The binder, a nanobody, covers a largely helical surface of a bacterial tail assembly chaperone, where hydrophobic side chains lie among charged ones beside a loop. All structures and binding outcomes described here come from computation, and none has been measured. Residues are numbered sequentially along each chain.

Target sequence: MGITIKPSDLKYKYPKGVVSRDVPKFSGKPDRAPFDRDDLYEILPMLAKVMDELGRDDGSTLHLIEDLMNRDLPRSIVAREEVFDFLVGCTREIIEEQ

Starting nanobody: EVQLVESGGGLVQPGGSLRLSCAASGFKGKGLFMSWVRQAPGKGLEWIGRIVLDYGTDYNPSLESLVTISRDNSKNTLYLQMNSLRAEDTATYYCARALFGGLYDDPIKALDVWGQGTTVTVSS

The predicted pose of the binder on its target:
């Protein structure tokens, strides 16, 4: 059970990828395929899965995750499952510190 | 209360290796973004790199071949391994933490908790 995230919910604007459609690039649990940080339709399912794992549905958590993804995600982290783990783990740490 | 304490500095010969440690205490969590920064005598701060929990590391490109950052979460300790040291690596080395990042902006400005530093001297 995930939340639905629309492009209008997002803090940042993301381009559509080379083969973009108005359809998510993956569904279900993030796999080991490379994550495209510049494709809105890859980003939306990632954000939804991270929010779902955290049990959150609020805009401030969503925008925090976006900030982590855009400003702090190491370039060496490429696979979708690794990106997912990074975003979940870091968001939990930030919330716990606050 | 919140403290970072560096250790392991000292005198090392050129070409040698050294591992610095940073013991962290007083954080509610584990310290999300942990960085190493150095300052050579008479120079400004130079960001070395960071580690984010166990998820990965980012390095200053000019230092990437010389250094490795790791952490041991069971001991709440951050490490900086330095290899092939040269006289220009003589500096005070600081451990520091940011609650929220800034990797692609100014990683030094994001650092809000600093250790006292440990001095490394590379000399014959």
């Amino acid at each position: 059970m995930g939340i639905t995230i629309k492009p209008s919910d997002l803090k940042y604007k993301y381009p559509k990828g080379v083969v973009s459609r108005d359809v998510p690039k993956f569904s279900g649990k993030p796999d080991r395929a490379p994550f495209d940080r510049d494709d809105l339709y890859e980003i939306l399912p990632m954000l939804a899965k991270v929010m779902d794992e955290l049990g959150r549905d609020d805009g401030s958590t969503l925008h925090l995750i976006e900030d982590l993804m855009n400003r702090d995600l190491p370039r060496s982290i490429v696979a979708r499952e690794e990106v997912f783990d990074f975003l979940v783990g870091c968001t939990r740490e930030i919330i716990e510190e606050q | 209360e919140v403290q970072l304490v560096e250790s392991g500095g000292g005198l090392v010969q050129p070409g040698g290796s050294l591992r610095l440690s940073c013991a962290a205490s007083g954080f509610k969590g584990k310290g999300l973004f942990m960085s190493w920064v150095r300052q050579a005598p008479g120079k400004g701060l130079e960001w070395i790199g960071r580690i984010v929990l166990d998820y990965g590391t980012d390095y200053n490109p000019s230092l990437e071949s010389l250094v490795t950052i790791s952490r041991d979460n069971s001991k709440n300790t951050l490490y900086l391994q330095m290899n092939s040291l040269r006289a220009e690596d003589t500096a005070t080395y600081y451990c520091a933490r940011a609650l929220f990042g800034g990797l692609y902006d100014d990683p030094i400005k994001a650092l809000d908790v600093w250790g006292q530093g440990t001095t490394v001297t590379v000399s014959s």

At the start, CDR1 lies mainly along the helix bearing target E93 and E97. CDR2 reaches target F86 and forms a salt bridge from binder R50 to target D72, which also hydrogen-bonds to the CDR3 backbone. Each candidate adds script-chosen mutations to the working design, the best binder so far, and is compared with it.

According to the structural model, L32I leaves binding about the same. In CDR1, leucine touches target C90, E93 and I94, while its branched isomer keeps E93 and I94 but loses C90. That contact appears to matter little here, and the working design retains L32.

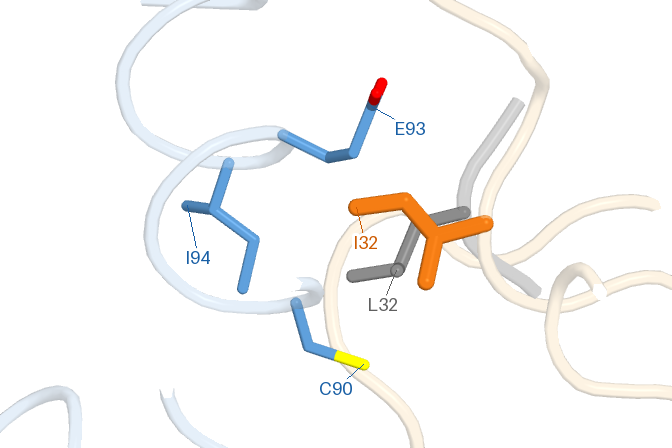
L32I beside target C90, E93 and I94, with the old side chain gray, the new one orange and target residues blue. The close-ups each come from a single predicted structure, whose polar contacts are dashed; the text goes by what most predictions agree on, which may be fewer bonds.

Taken as a pair, G102A and Y104F in CDR3 are predicted to disfavor binding. Binder G102 hydrogen-bonds through its backbone to target D72, and binder Y104 rests against target R71 and R75 while bonding to the L73 backbone. The candidate cannot be placed reliably. Losing the tyrosine hydroxyl may contribute, but neither mutation is isolated.

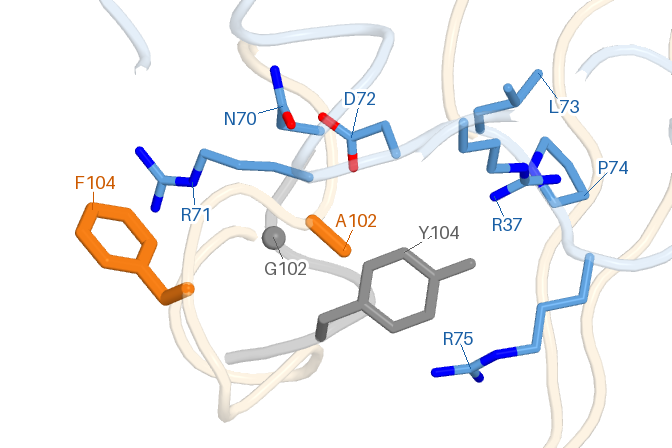
G102A and Y104F overlaid on the earlier pose, near target R71, D72, L73 and R75.

The predicted consequence of K30E is weakened binding. This CDR1 lysine makes a backbone hydrogen bond to target E93, and with glutamate the model finds no dependable binding mode. A negative charge beside an acidic helix plausibly causes repulsion, even though the original bond uses only the backbone.

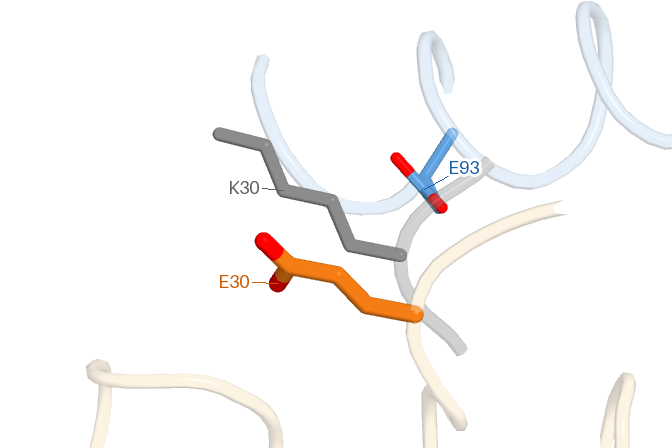
K30E beside target E93.

Against the working design, the combination of G102W, Y104M and D105H is expected to lose on binding. The original CDR3 residues bond to target D72, lie along the target's L73 to R75 loop and graze target R71, respectively. The new arrangement is uncertain, so added bulk at 102 and the lost ring at 104 are only possible causes.

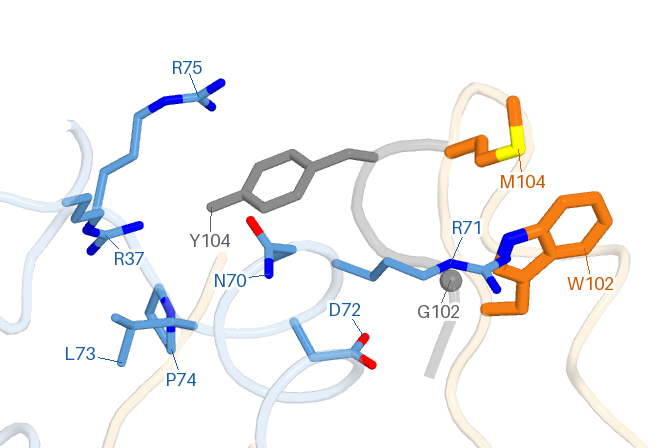
G102W and Y104M overlaid on the earlier pose, near target R71, D72 and R75.

Y55L with F100L is predicted to benefit binding, and both are carried forward. In CDR2, position 55 goes from covering target D85, F86 and G89 to touching only F86. In CDR3, position 100 shifts from target L64 and I94 to D67 and L68. Leucine may fit that helix better than a rigid ring, although either mutation could supply the gain.

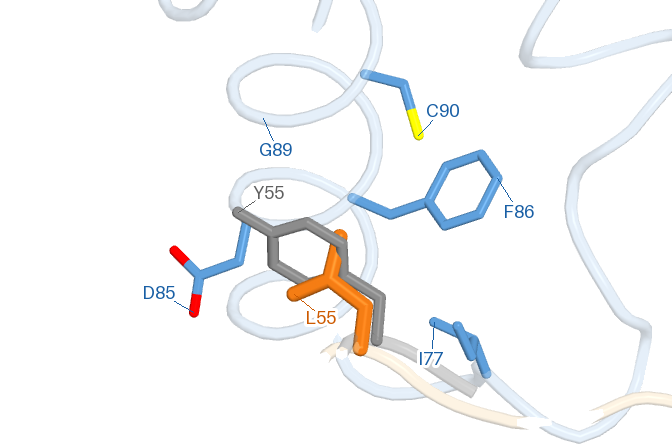
Y55L among target I77, D85, F86, G89 and C90.

The G102K and L103R variant is dropped, with far worse computed binding. Both original CDR3 residues bond to target D72 through their backbones, and binder L103 also pairs with the backbone of target R71 and touches P74. No convincing complex emerges, perhaps because the new positive charges sit near target R71 and R75.

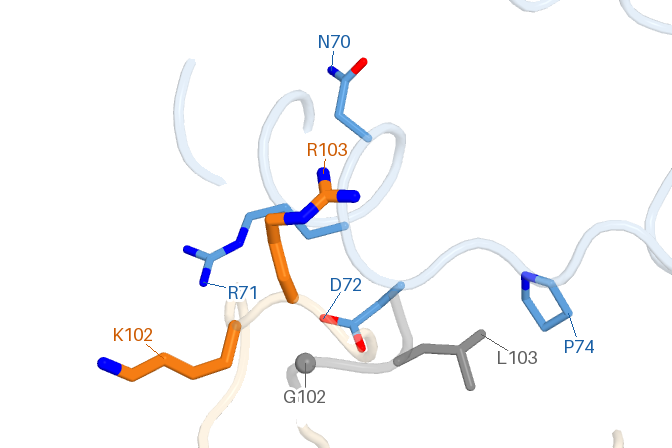
G102K and L103R overlaid on the earlier pose, near target N70, R71, D72 and P74.

In the structural model, L53Y decreases binding. The CDR2 leucine lies against target G89 and E93, whereas tyrosine finds no lasting partner. Binder K30 gains contact with target E93, but this apparently does not make up for the lost packing.

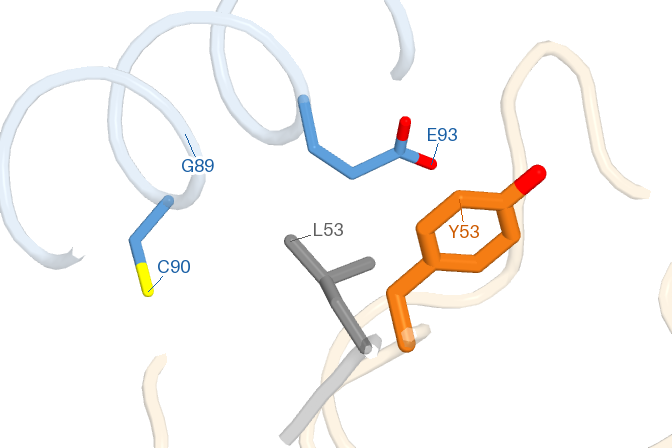
L53Y near target G89, C90 and E93.

Taken together, F33S, L100E and Y104K are predicted to disfavor binding strongly. Binder F33 in CDR1 covers target L68, D72 and C90, binder L100 meets target D67 and L68, and binder Y104 lines the target loop. The candidate has no well-defined placement. It loses aromatic surface and may bring like charges together at target D67 and R75.

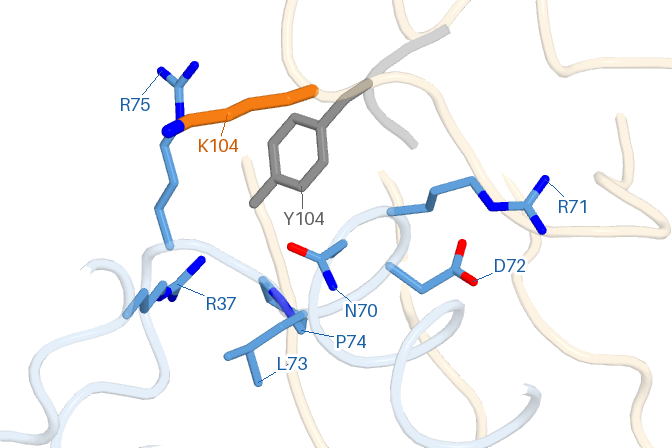
Y104K near target R37, R71, D72, L73 and R75.

The modelled consequence of K30R with L103R is greatly weakened binding. The backbone bonds from binder K30 to target E93 and from binder L103 to target R71 and D72 give way to an unresolved interface. K30R preserves charge, so suspicion falls on L103R, common to this and an earlier large loss, though never tested alone.

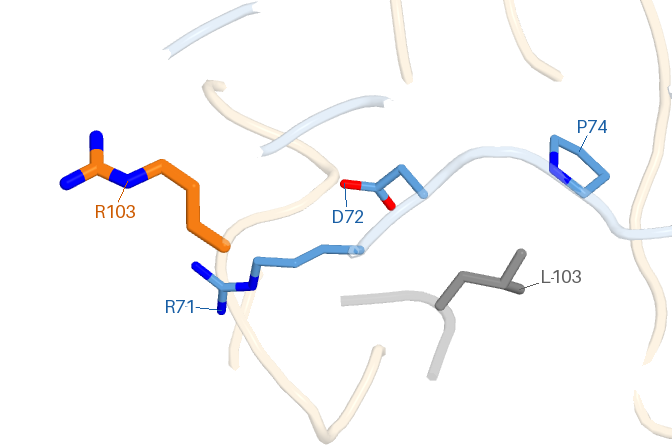
L103R overlaid on the earlier pose, near target R71, D72 and P74.

Against the working design, the set L53Y, R97Y and G102E wins on predicted binding and is adopted. Binder E102 keeps the backbone bond to target D72 and adds packing and a salt bridge with target R71, a plausible source of the gain. At binder position 97 in CDR3, a hydrogen bond replaces the salt bridge to target E97. Binder Y53, unfavorable alone, again lacks a stable partner, while CDR1 gains K30 packing but loses some backbone bonds to target E93 and E97.

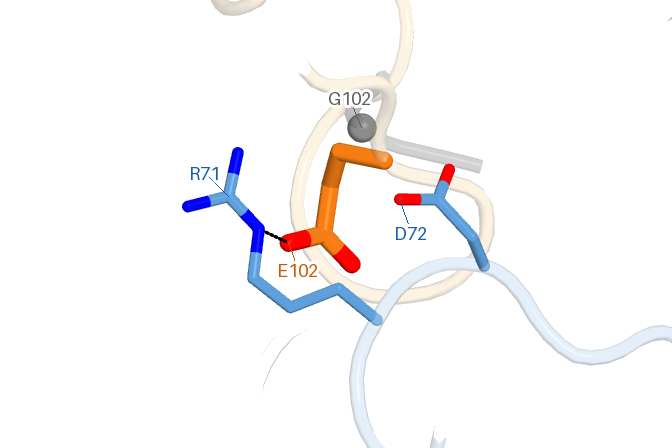
G102E beside target R71 and D72.

The combination of G31S, F33V and R50H is expected to be highly detrimental to binding. Beforehand, the binder's G31 backbone bonds to target E97, its F33 covers target L68 and D72, and its R50 forms the salt bridge to D72. The model cannot settle the candidate on the target. Valine offers less surface, and histidine is shorter than arginine and mostly neutral, so the hold on D72 may suffer.

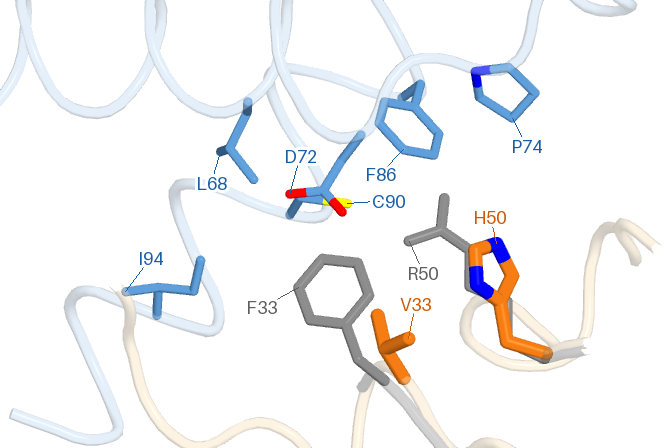
F33V and R50H overlaid on the earlier pose, near target L68, D72, P74 and F86.

The L55F and Y97F variant is kept, with better predicted binding. Binder F55 extends from target F86 to G89 and C90, where the absence of a glycine side chain may leave room for a ring. Binder F97 trades its hydrogen bond for packing against target E97. That glutamate also gains contact with binder F27 and regains bonds to the binder's K28 and G29 backbones. Neither mutation can be credited alone.

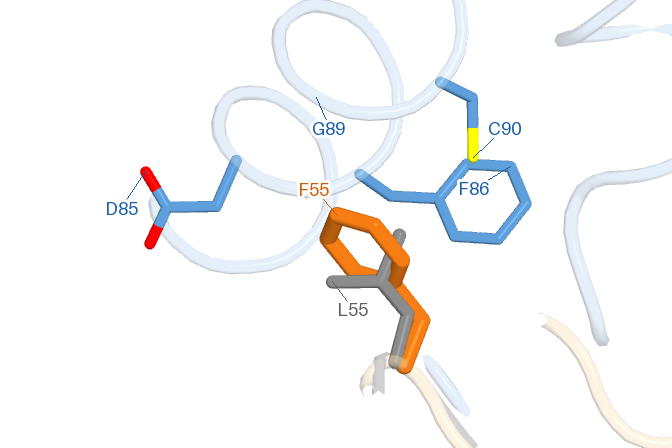
L55F beside target D85, F86, G89 and C90.

According to the structural model, D54G increases binding, and it joins the working design. Neither aspartate nor glycine at this CDR2 position holds a consistent contact, so the contacts do not explain the gain. Greater backbone freedom or less negative charge near an acidic surface might contribute.

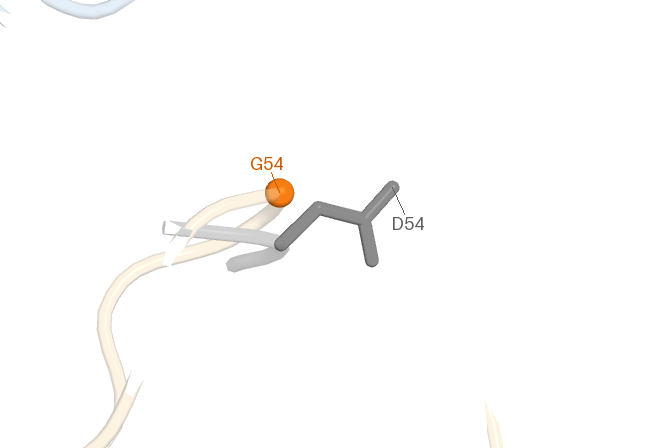
D54G, with no target residue close enough to be drawn.

Taken jointly, G29S and F33Q appear in the model to disfavor binding sharply. The binder's G29 backbone bonds to target E97 and its F33 rests on target L68 and D72, but the candidate's contacts cannot be assigned. Serine may restrict CDR1, and polar glutamine is probably a poor substitute for a ring against leucine.

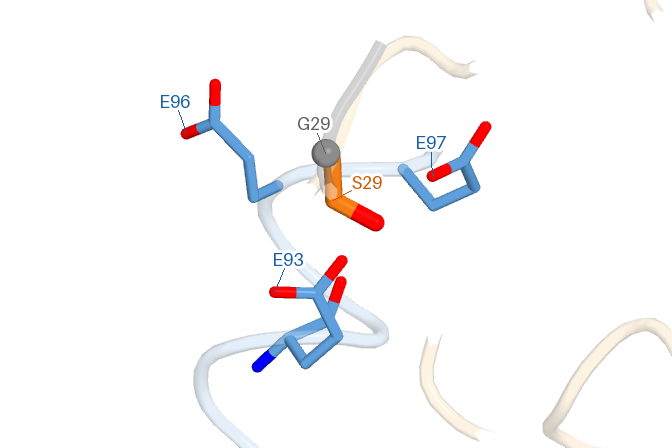
G29S overlaid on the earlier pose, near target E93, E96 and E97.

The computed consequence of F33W with E102D is much weaker binding. Both mutations preserve chemical class, yet no reliable complex results. Tryptophan may crowd the site at target L68 and D72, or the shorter aspartate may reach target R71 less well than glutamate does.

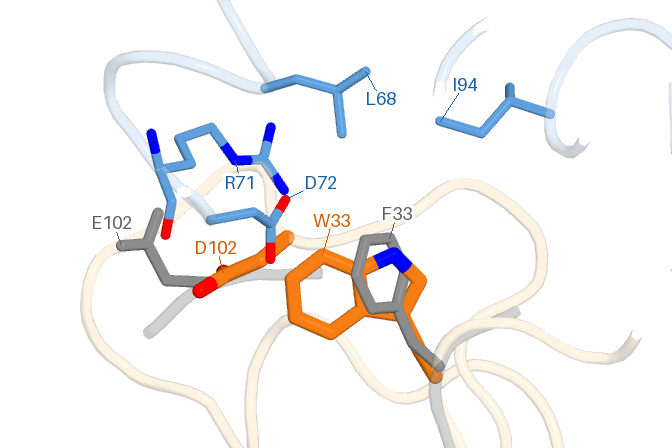
F33W and E102D overlaid on the earlier pose, near target L68, R71, D72 and I94.

Against the working design, the triple reversion F97R, L100F and E102G is predicted to lose heavily. Binder R97 recovers its salt bridge to target E97, and binder F100 returns to target L64 and I94 from D67, L68 and R71. Binder G102 keeps the bond to target D72 but gives up the R71 salt bridge, while binder F27 and K28 lose target E97. Despite some new contacts elsewhere, the result supports F97, L100 and E102 as a group.

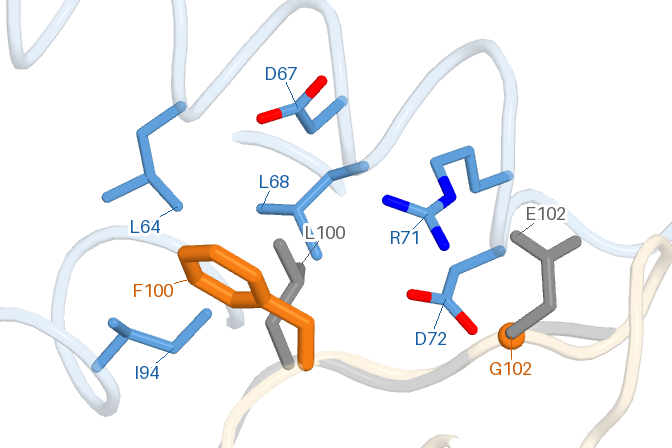
L100F and E102G among target L64, D67, L68, R71, D72 and I94.

The set G29N, L100R and E102Y is expected to be very detrimental to binding. Binder N29 adds hydrogen bonds to target E93 and E96, and binder R100 forms a salt bridge with target D67 while shifting onto L64 and I94. However, binder Y102 touches target R71 without pairing charges, and binder positions 33 and 100 both lose target L68. The added polar contacts apparently do not offset these losses.

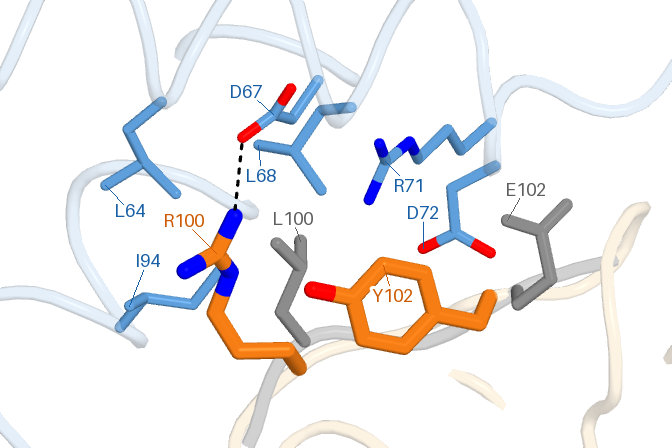
L100R and E102Y among target L64, D67, L68, R71, D72 and I94.

The F55Y and L103S variant is dropped, with far worse modelled binding. Binder F55 spans target D85, F86, G89 and C90, and binder L103 touches target P74 and pairs with the R71 backbone. The candidate's placement is uncertain. Because the starting design accommodates Y55, removal of the leucine is the likelier cause, though this is not isolated.

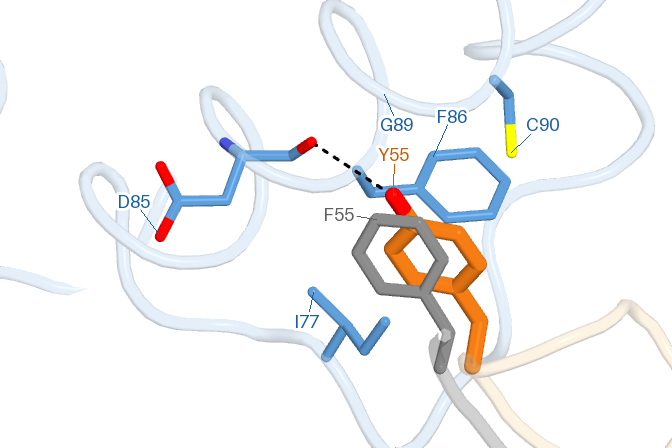
F55Y among target I77, D85, F86, G89 and C90.

The best design overall is the one completed by D54G. It differs from the start by L53Y, D54G, Y55F, R97F, F100L and G102E, and it is predicted to bind far better, with a confidently modelled interface.

Final nanobody: EVQLVESGGGLVQPGGSLRLSCAASGFKGKGLFMSWVRQAPGKGLEWIGRIVYGFGTDYNPSLESLVTISRDNSKNTLYLQMNSLRAEDTATYYCAFALLGELYDDPIKALDVWGQGTTVTVSS

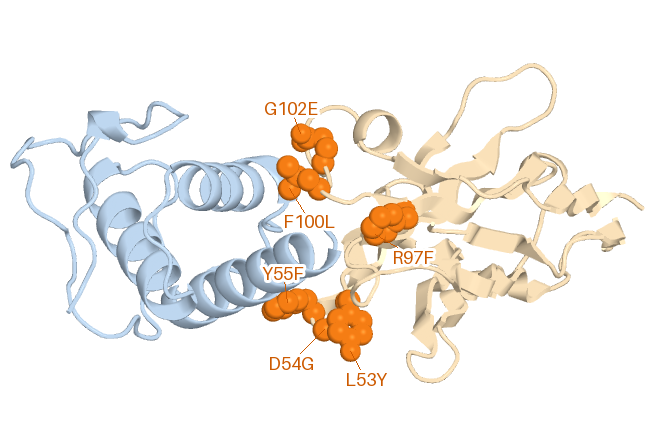
The final complex, with the target pale blue, the binder pale orange and side chains that differ from the start as orange spheres.

The predictions favor a binder that surrounds target R71 and D72, using R50, the backbone of residues 101 to 103 and a glutamate at 102 to pair with the target arginine. Around this polar center they favor closely fitted hydrophobic side chains: phenylalanine at 33 and leucine at 100 against target L68, phenylalanine at 55 over target F86 and G89, and leucine at 103 and tyrosine at 104 along the target loop. The target's E93 and E97 are met by the glycine-rich CDR1 backbone and binder F97. Glycine is preferred to aspartate at binder position 54, and position 32 accepts leucine or isoleucine.

The predictions disfavor glutamate at binder position 30, and L53Y is unfavorable alone despite its presence in the final design. Candidates that replace F33, L103 or Y104, or put a charge at 100, all fare worse, although each carries more than one mutation. Extra polar contacts are not favored when they come at the expense of the packing on target L68 and the salt bridge to target R71.